Researcher: The target is a 4-oxalocrotonate tautomerase domain-containing protein from Photobacterium.

Target sequence: MPLIRIKSLPFAQEVSIPAALGVLSKTLAETSEIDLKHVMVTWDYLPPHHYAHNGRVVDCQPDRTHPLLVHLVAPNFNTEEQVATMLEVIADTLADILPVAKENIFINFSPAYSDGIYDAGHVVEWDD

Starting minibinder: MEKVKKAAKLFQVSEEVAIKIAKEIGNPKNNAEFFKEFIKYVRVLRKAGLISKGVYSEEDLKN

Structure prediction before any mutation:
Amino acid sequence: MPLIRIKSLPFAQEVSIPAALGVLSKTLAETSEIDLKHVMVTWDYLPPHHYAHNGRVVDCQPDRTHPLLVHLVAPNFNTEEQVATMLEVIADTLADILPVAKENIFINFSPAYSDGIYDAGHVVEWDD
Amino acid sequence: MEKVKKAAKLFQVSEEVAIKIAKEIGNPKNNAEFFKEFIKYVRVLRKAGLISKGVYSEEDLKN
Repeated sequence: MPLIRIKSLPFAQEVSIPAALGVLSKTLAETSEIDLKHVMVTWDYLPPHHYAHNGRVVDCQPDRTHPLLVHLVAPNFNTEEQVATMLEVIADTLADILPVAKENIFINFSPAYSDGIYDAGHVVEWDD
Repeated sequence: MEKVKKAAKLFQVSEEVAIKIAKEIGNPKNNAEFFKEFIKYVRVLRKAGLISKGVYSEEDLKN
């Protein structure tokens, strides 16, 4: 059950965020053998000038600075190799869909723990 | 092949290009490895200018 949160400045180029979310969700499901129904992806546009990188504040998403900020949450039963695959797939897919360099994507992974998630009406357990 | 057609649709490449990429991938361990390699090939070809960039739209979400 991955949750992916993405933040960027507005793009100067015309892009489709709904298409990006859909393609990313389906690609991650296929490459990680996860049911698509368990994949959650959100996109938050930061207002112009609400993102400083290297002390610079800009209005539109640059291609080489102000990396896309991505946060991946997935259960701790995923191995280091499975996590690395998820990170790589997310970066590859975003760089294909959007006018951003693969090098300009920052992804932070956080494990979720058994009994630490509420979903579908209950606290979720996957270990003893 | 059904996974080849699915990948072509997902990454906005022609079925001809998808078949050629599938031949380059060879015999992946499973469908997950196939898709993982597929996106890598698409990115290489697009970066090299050998195939057109994908045109992703809201209409693509309906499928």

Modeller: Every structure and outcome here is a computed prediction, and none comes from an experiment.

Researcher: What does changing the binder's lysine 36 to arginine do?

Modeller: Predicted affinity is higher, and this becomes the working design. The start has no reliable docked position, whereas Arg36, in the binder's third helix, hydrogen-bonds to the backbone of target Thr31 and lies against Thr31, Thr85 and Val89. Arginine's broad tip, rich in hydrogen-bond donors, may anchor it better.

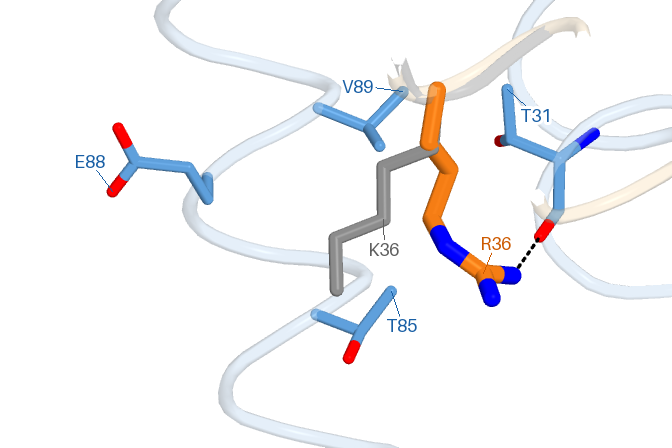
Lysine 36 to arginine near Thr31, Thr85, Glu88 and Val89, with the old side chain gray, the new orange and target residues blue. In every panel, a dashed line is a polar contact in that particular model; the discussion ignores those that don't recur across predictions.

Researcher: And asparagine 63 to aspartate, at the C-terminus?

Modeller: It is a better predicted binder, so the edit stays. A backbone hydrogen bond to target Lys26 gives way to a salt bridge, suggesting that negative charge suits this spot.

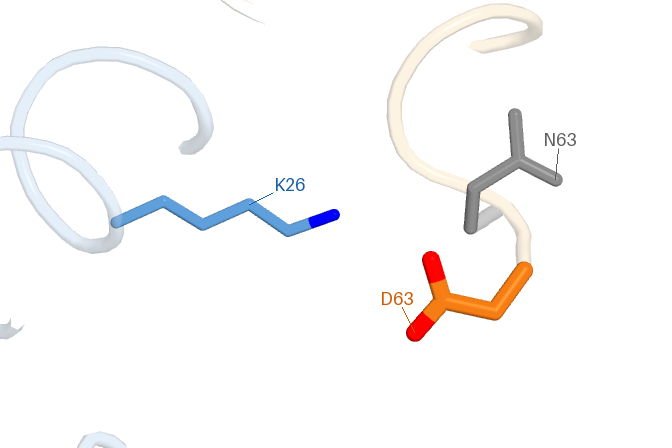
Asparagine 63 to aspartate beside target Lys26.

Researcher: What about leucine 10 to phenylalanine, alanine 32 to glycine and tyrosine 56 to isoleucine?

Modeller: Predicted affinity is far lower, with no dependable pose. All three original residues touch the target: Leu10 at Val23, Lys26 and Thr27, Ala32 at Thr31 and Glu33, and Tyr56 at Val23, Asp96 and Ile97. Any of the edits could be responsible.

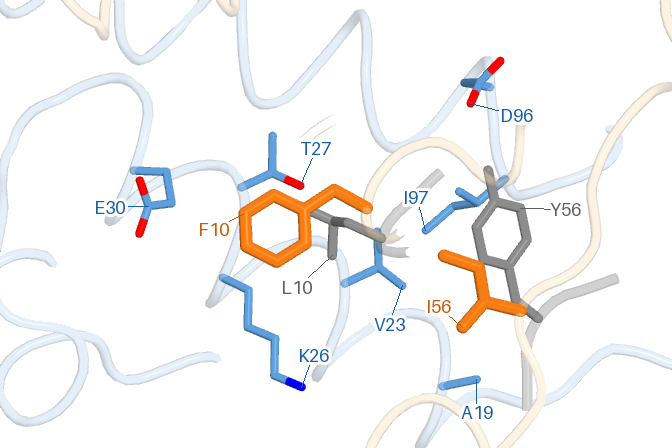
Tyrosine 56 to isoleucine and leucine 10 to phenylalanine, with target Val23, Lys26, Thr27, Asp96 and Ile97.

Researcher: Phenylalanine 11 to tryptophan, phenylalanine 35 to lysine and arginine 43 to serine?

Modeller: By the model, this is much less likely to bind. No convincing pose remains. The edits disturb Phe11 on target Thr27 and Phe35 on target Glu30, and serine cannot replace Arg43's salt bridge to target Asp92.

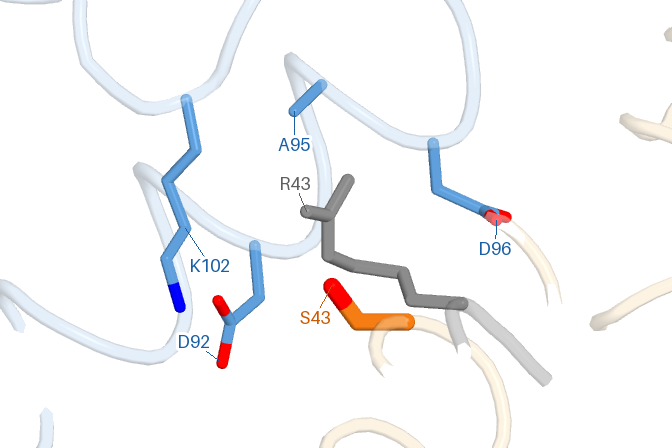
Arginine 43 to serine near target Asp92, Ala95, Asp96 and Lys102.

Researcher: Leucine 61 to isoleucine, in the binder's tail?

Modeller: Predicted affinity is about the same, so leucine stays. Isoleucine loses contact with target Val23 but still covers Ala19 and Gly22 and keeps the backbone hydrogen bond to Lys26.

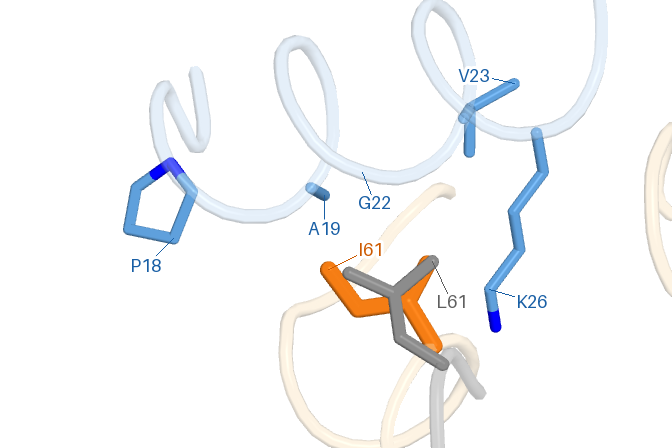
Leucine 61 to isoleucine by target Ala19, Gly22, Val23 and Lys26.

Researcher: And leucine 61 to tyrosine?

Modeller: That makes a poorer predicted binder. The ring covers the same patch and leans on target Lys26, but the backbone hydrogen bond disappears, and binder Ile39 shifts from target Thr93 to Asp96. The extra bulk may displace the tail.

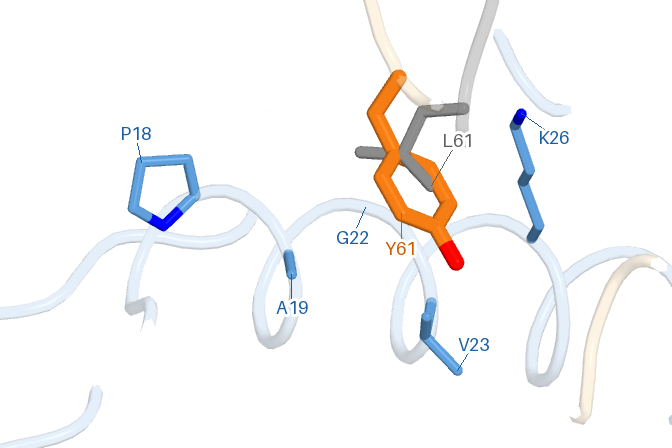
Leucine 61 to tyrosine by target Ala19, Gly22, Val23 and Lys26.

Researcher: How about phenylalanine 11 to histidine, arginine 36 to histidine and glutamate 58 to phenylalanine?

Modeller: Predicted affinity is lower. His11 still touches target Thr27, and Phe58 target Pro18. His36 keeps its packing but lacks the hydrogen bond to target Thr31, a plausible cause that this design doesn't isolate.

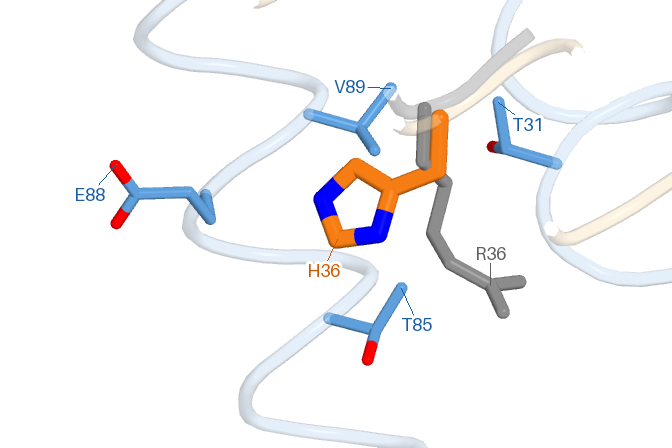
Arginine 36 to histidine near target Thr31, Thr85, Glu88 and Val89.

Researcher: Glutamine 12 to serine?

Modeller: Predicted binding is essentially unchanged, and the edit is dropped. Neither loop residue makes lasting contact with the target.

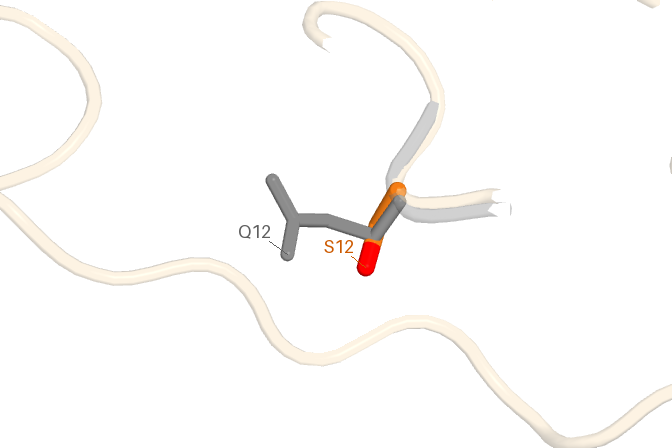
Glutamine 12 to serine, with no target residue close enough to draw.

Researcher: Isoleucine 39 to asparagine, in the third helix?

Modeller: This is a far poorer predicted binder, without a settled pose. Ile39 rests against target Asp92 and Thr93. Asparagine is more polar and less favorable in helices, so it probably weakens the packing, the helix or both.

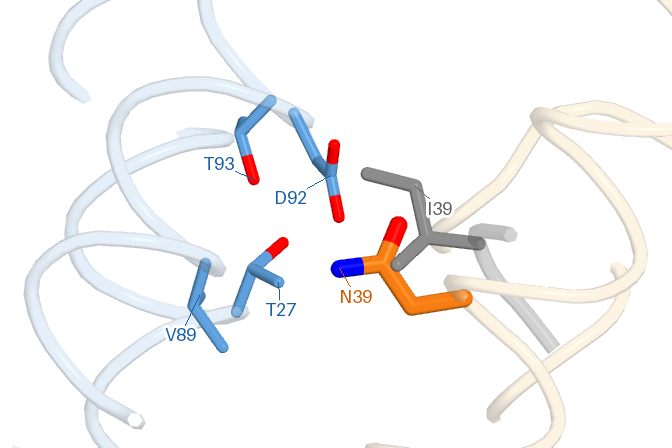
Isoleucine 39 to asparagine among target Thr27, Val89, Asp92 and Thr93.

Researcher: Serine 57 to threonine, aspartate 60 to asparagine and leucine 61 to isoleucine?

Modeller: Predicted affinity is much higher, and all three enter the working design. Thr57 only grazes target Ser16 and Ala19, Asn60 has no persistent contact, and Ile61 keeps leucine's contacts. Elsewhere, binder Arg43 swaps its salt bridge from target Asp92 to Asp96 and hydrogen-bonds to Ala95's backbone. Removing a negative charge near an acidic target could help, but the contacts don't clearly explain so large a gain.

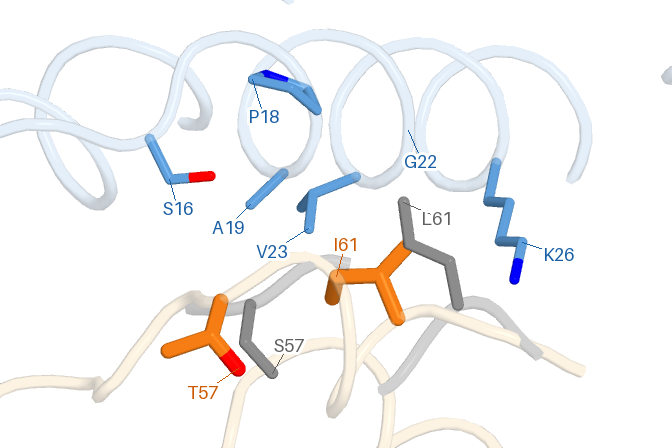
Leucine 61 to isoleucine and serine 57 to threonine, with target Ser16, Ala19, Gly22, Val23 and Lys26.

Researcher: Lysine 3 to alanine, asparagine 27 to lysine and isoleucine 61 back to leucine?

Modeller: The model finds this less likely to bind. Binder positions 3 and 27 stay clear of the target. Leu61 loses target Gly22, and binder Arg43 returns from target Ala95 and Asp96 to Asp92. Leucine and isoleucine were about equal earlier, so the cause is uncertain.

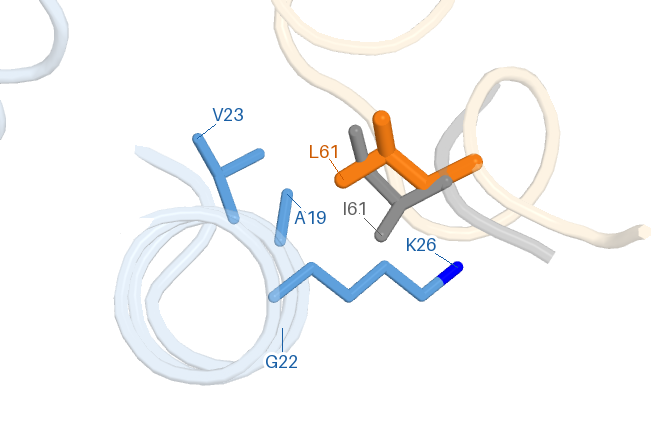
Isoleucine 61 to leucine by target Ala19, Gly22, Val23 and Lys26.

Researcher: Asparagine 30 to serine?

Modeller: Predicted affinity holds level, and asparagine stays. Either loop residue merely brushes target Glu33.

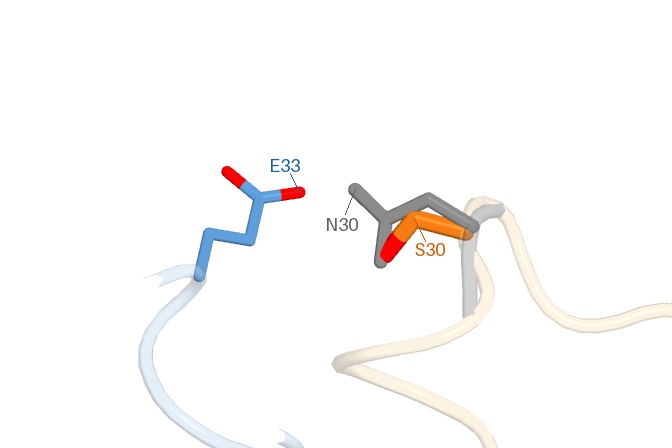
Asparagine 30 to serine near target Glu33.

Researcher: Phenylalanine 11 to arginine, isoleucine 39 to valine and serine 52 to proline?

Modeller: The result is a poorer predicted binder. Arg11 leaves target Thr27 for a salt bridge with Asp96, while binder Arg43 loses its bonds to target Asp96 and Ala95. The shorter Val39 hardly reaches the target, and Pro52 makes no stable contact. Thinner packing at 39 may contribute.

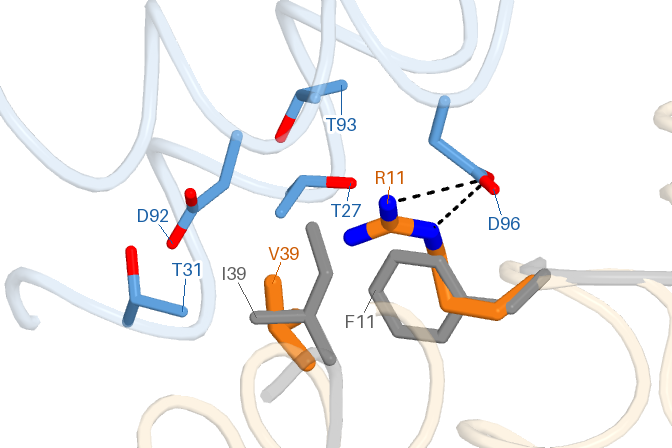
Phenylalanine 11 to arginine and isoleucine 39 to valine, with target Thr27, Thr31, Asp92, Thr93 and Asp96.

Researcher: Leucine 10 to aspartate, asparagine 30 to glutamine and tyrosine 56 to histidine?

Modeller: Predicted affinity is far lower, and the model cannot place the binder reliably. Aspartate puts charge where Leu10 meets target Val23, and histidine shortens the side chain that hydrogen-bonds to target Asp96. Both seem likelier causes than the peripheral edit at 30.

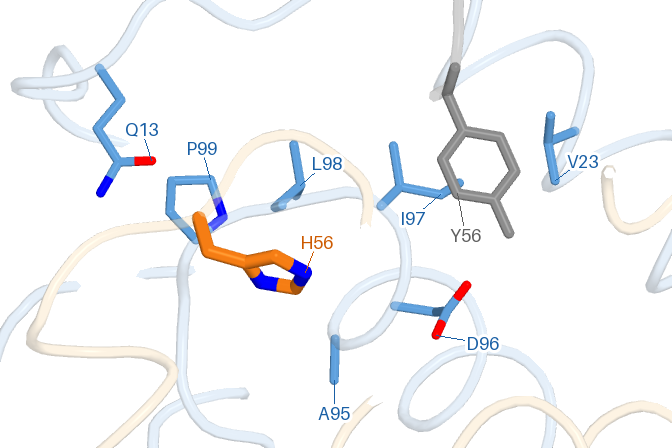
Tyrosine 56 to histidine, laid onto the earlier pose, near target Val23, Asp96 and Ile97.

Researcher: Lysine 20 to glutamate, in the second helix?

Modeller: It is an equally good predicted binder, and lysine is retained. Neither side chain engages the target, which probably explains why reversing the charge is tolerated.

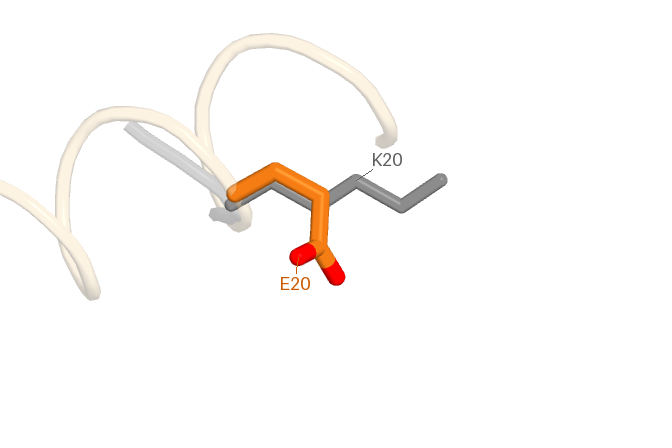
Lysine 20 to glutamate, with no target residue within drawing range.

Researcher: Phenylalanine 11 to arginine, asparagine 31 to aspartate and lysine 53 to arginine?

Modeller: This is more likely to bind, by the model, and becomes the working design. Arg11 trades packing on target Thr27 for a salt bridge to Asp92 and a hydrogen bond to Thr93. Arg53 reaches the backbone of target Ala95 and Asp96, which lysine did not, while Asp31 stays out of contact. Binder Leu10 loses target Val23 and Thr27, but the new polar bonds may outweigh that. Arg11 also appeared in a poorer design, so it cannot take sole credit.

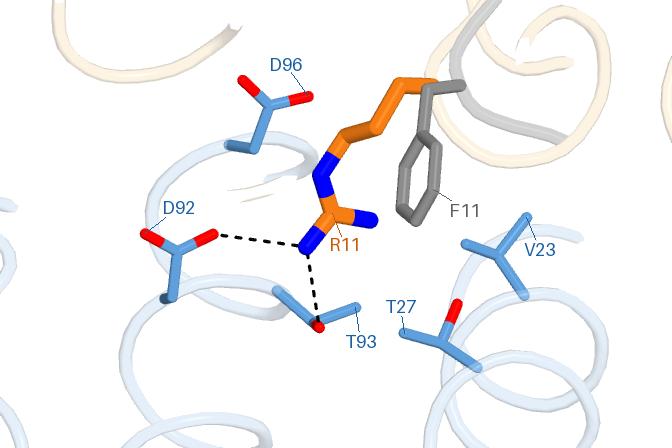
Phenylalanine 11 to arginine among target Val23, Thr27, Asp92, Thr93 and Asp96.

Researcher: Tyrosine 56 to phenylalanine?

Modeller: Predicted affinity is lower. The ring still sits on target Val23 and Ile97, but without the hydroxyl, the hydrogen bond to Asp96 goes. Binder Arg53 also loses its bond to target Ala95. The hydroxyl appears to help hold this loop in place.

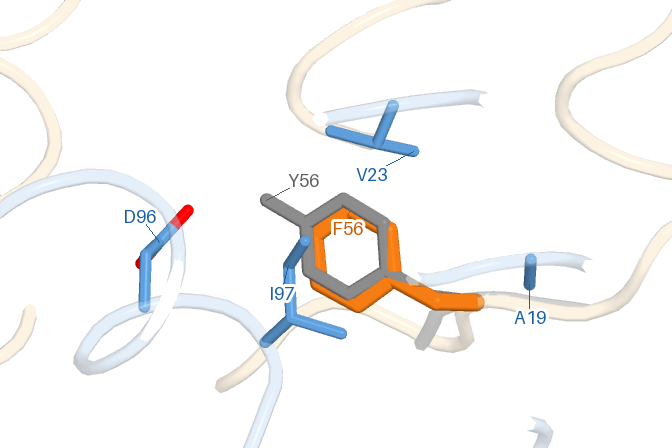
Tyrosine 56 to phenylalanine by target Ala19, Val23, Asp96 and Ile97.

Researcher: Alanine 32 to proline, arginine 36 to phenylalanine and isoleucine 61 to leucine?

Modeller: It is a much poorer predicted binder, with no trustworthy pose. Phenylalanine cannot make Arg36's hydrogen bond to target Thr31, and proline may alter the helix where it meets target Thr31 and Glu33. Their effects cannot be separated from each other or from Leu61's.

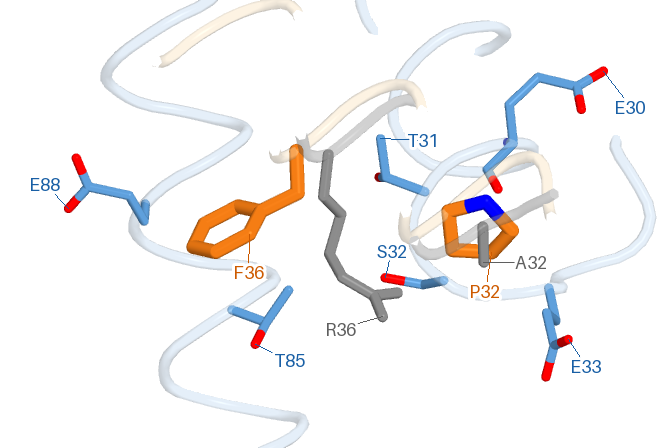
Arginine 36 to phenylalanine and alanine 32 to proline, laid onto the earlier pose, near target Thr31, Glu33 and Thr85.

Researcher: Tyrosine 56 to leucine?

Modeller: Predicted affinity is far lower. Leucine keeps target Ile97 but moves toward Ala19 and Ala20, giving up Val23 and Asp96. Since phenylalanine costs less, both the ring and the hydroxyl seem to matter.

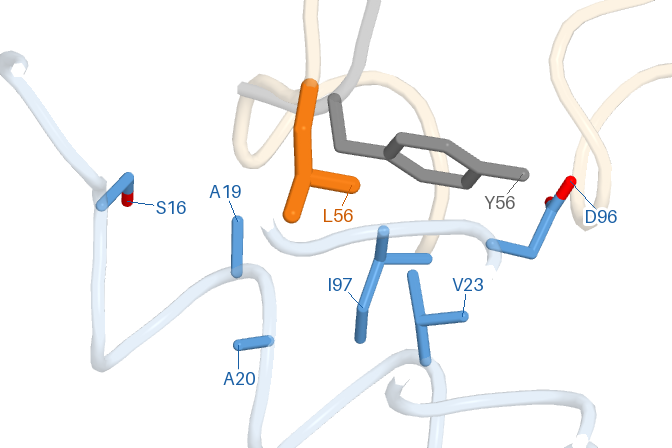
Tyrosine 56 to leucine near target Ala19, Ala20, Val23, Asp96 and Ile97.

Researcher: Which design comes out best overall?

Modeller: The working design, carrying Arg11, Asp31, Arg36, Arg53, Thr57, Asn60, Ile61 and Asp63. It is a far better predicted binder than the start, with a confidently modelled interface.

Final sequence: MEKVKKAAKLRQVSEEVAIKIAKEIGNPKNDAEFFREFIKYVRVLRKAGLISRGVYTEENIKD

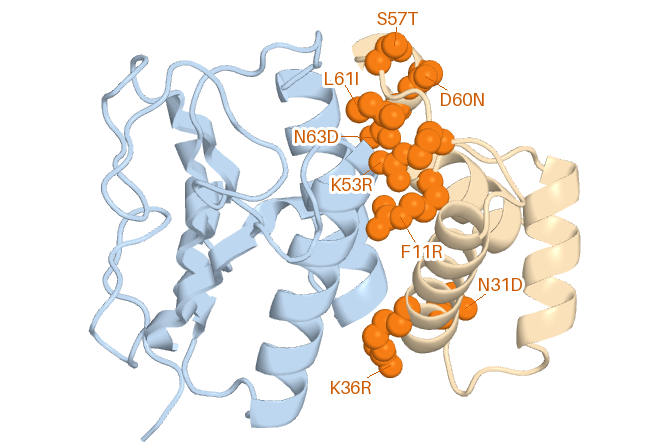
The final complex, target pale blue and binder pale orange, with side chains that differ from the start as orange spheres.

Researcher: What does this target want from a binder?

Modeller: The predictions favor nonpolar packing surrounded by charged and hydrogen-bonding groups. Single edits support tyrosine at binder position 56, covering target Val23 and Ile97 and bonding to Asp96, and nonpolar isoleucine at 39, now against target Val89. They also support arginine at 36 for target Thr31, aspartate at 63 for target Lys26, and isoleucine or leucine at 61 over target Ala19, Gly22 and Val23.

With less direct evidence, they favor binder arginines at 11, 43, 46 and 53 along the target's acidic stretch from Asp92 to Asp96, binder Lys6 and Phe35 against target Glu30, and keeping binder Leu10 and Ala32. Binder positions 12, 20 and 30 tolerate the edits tried. The predictions argue against asparagine at 39, tyrosine at 61, and giving up either the ring or the hydroxyl at 56.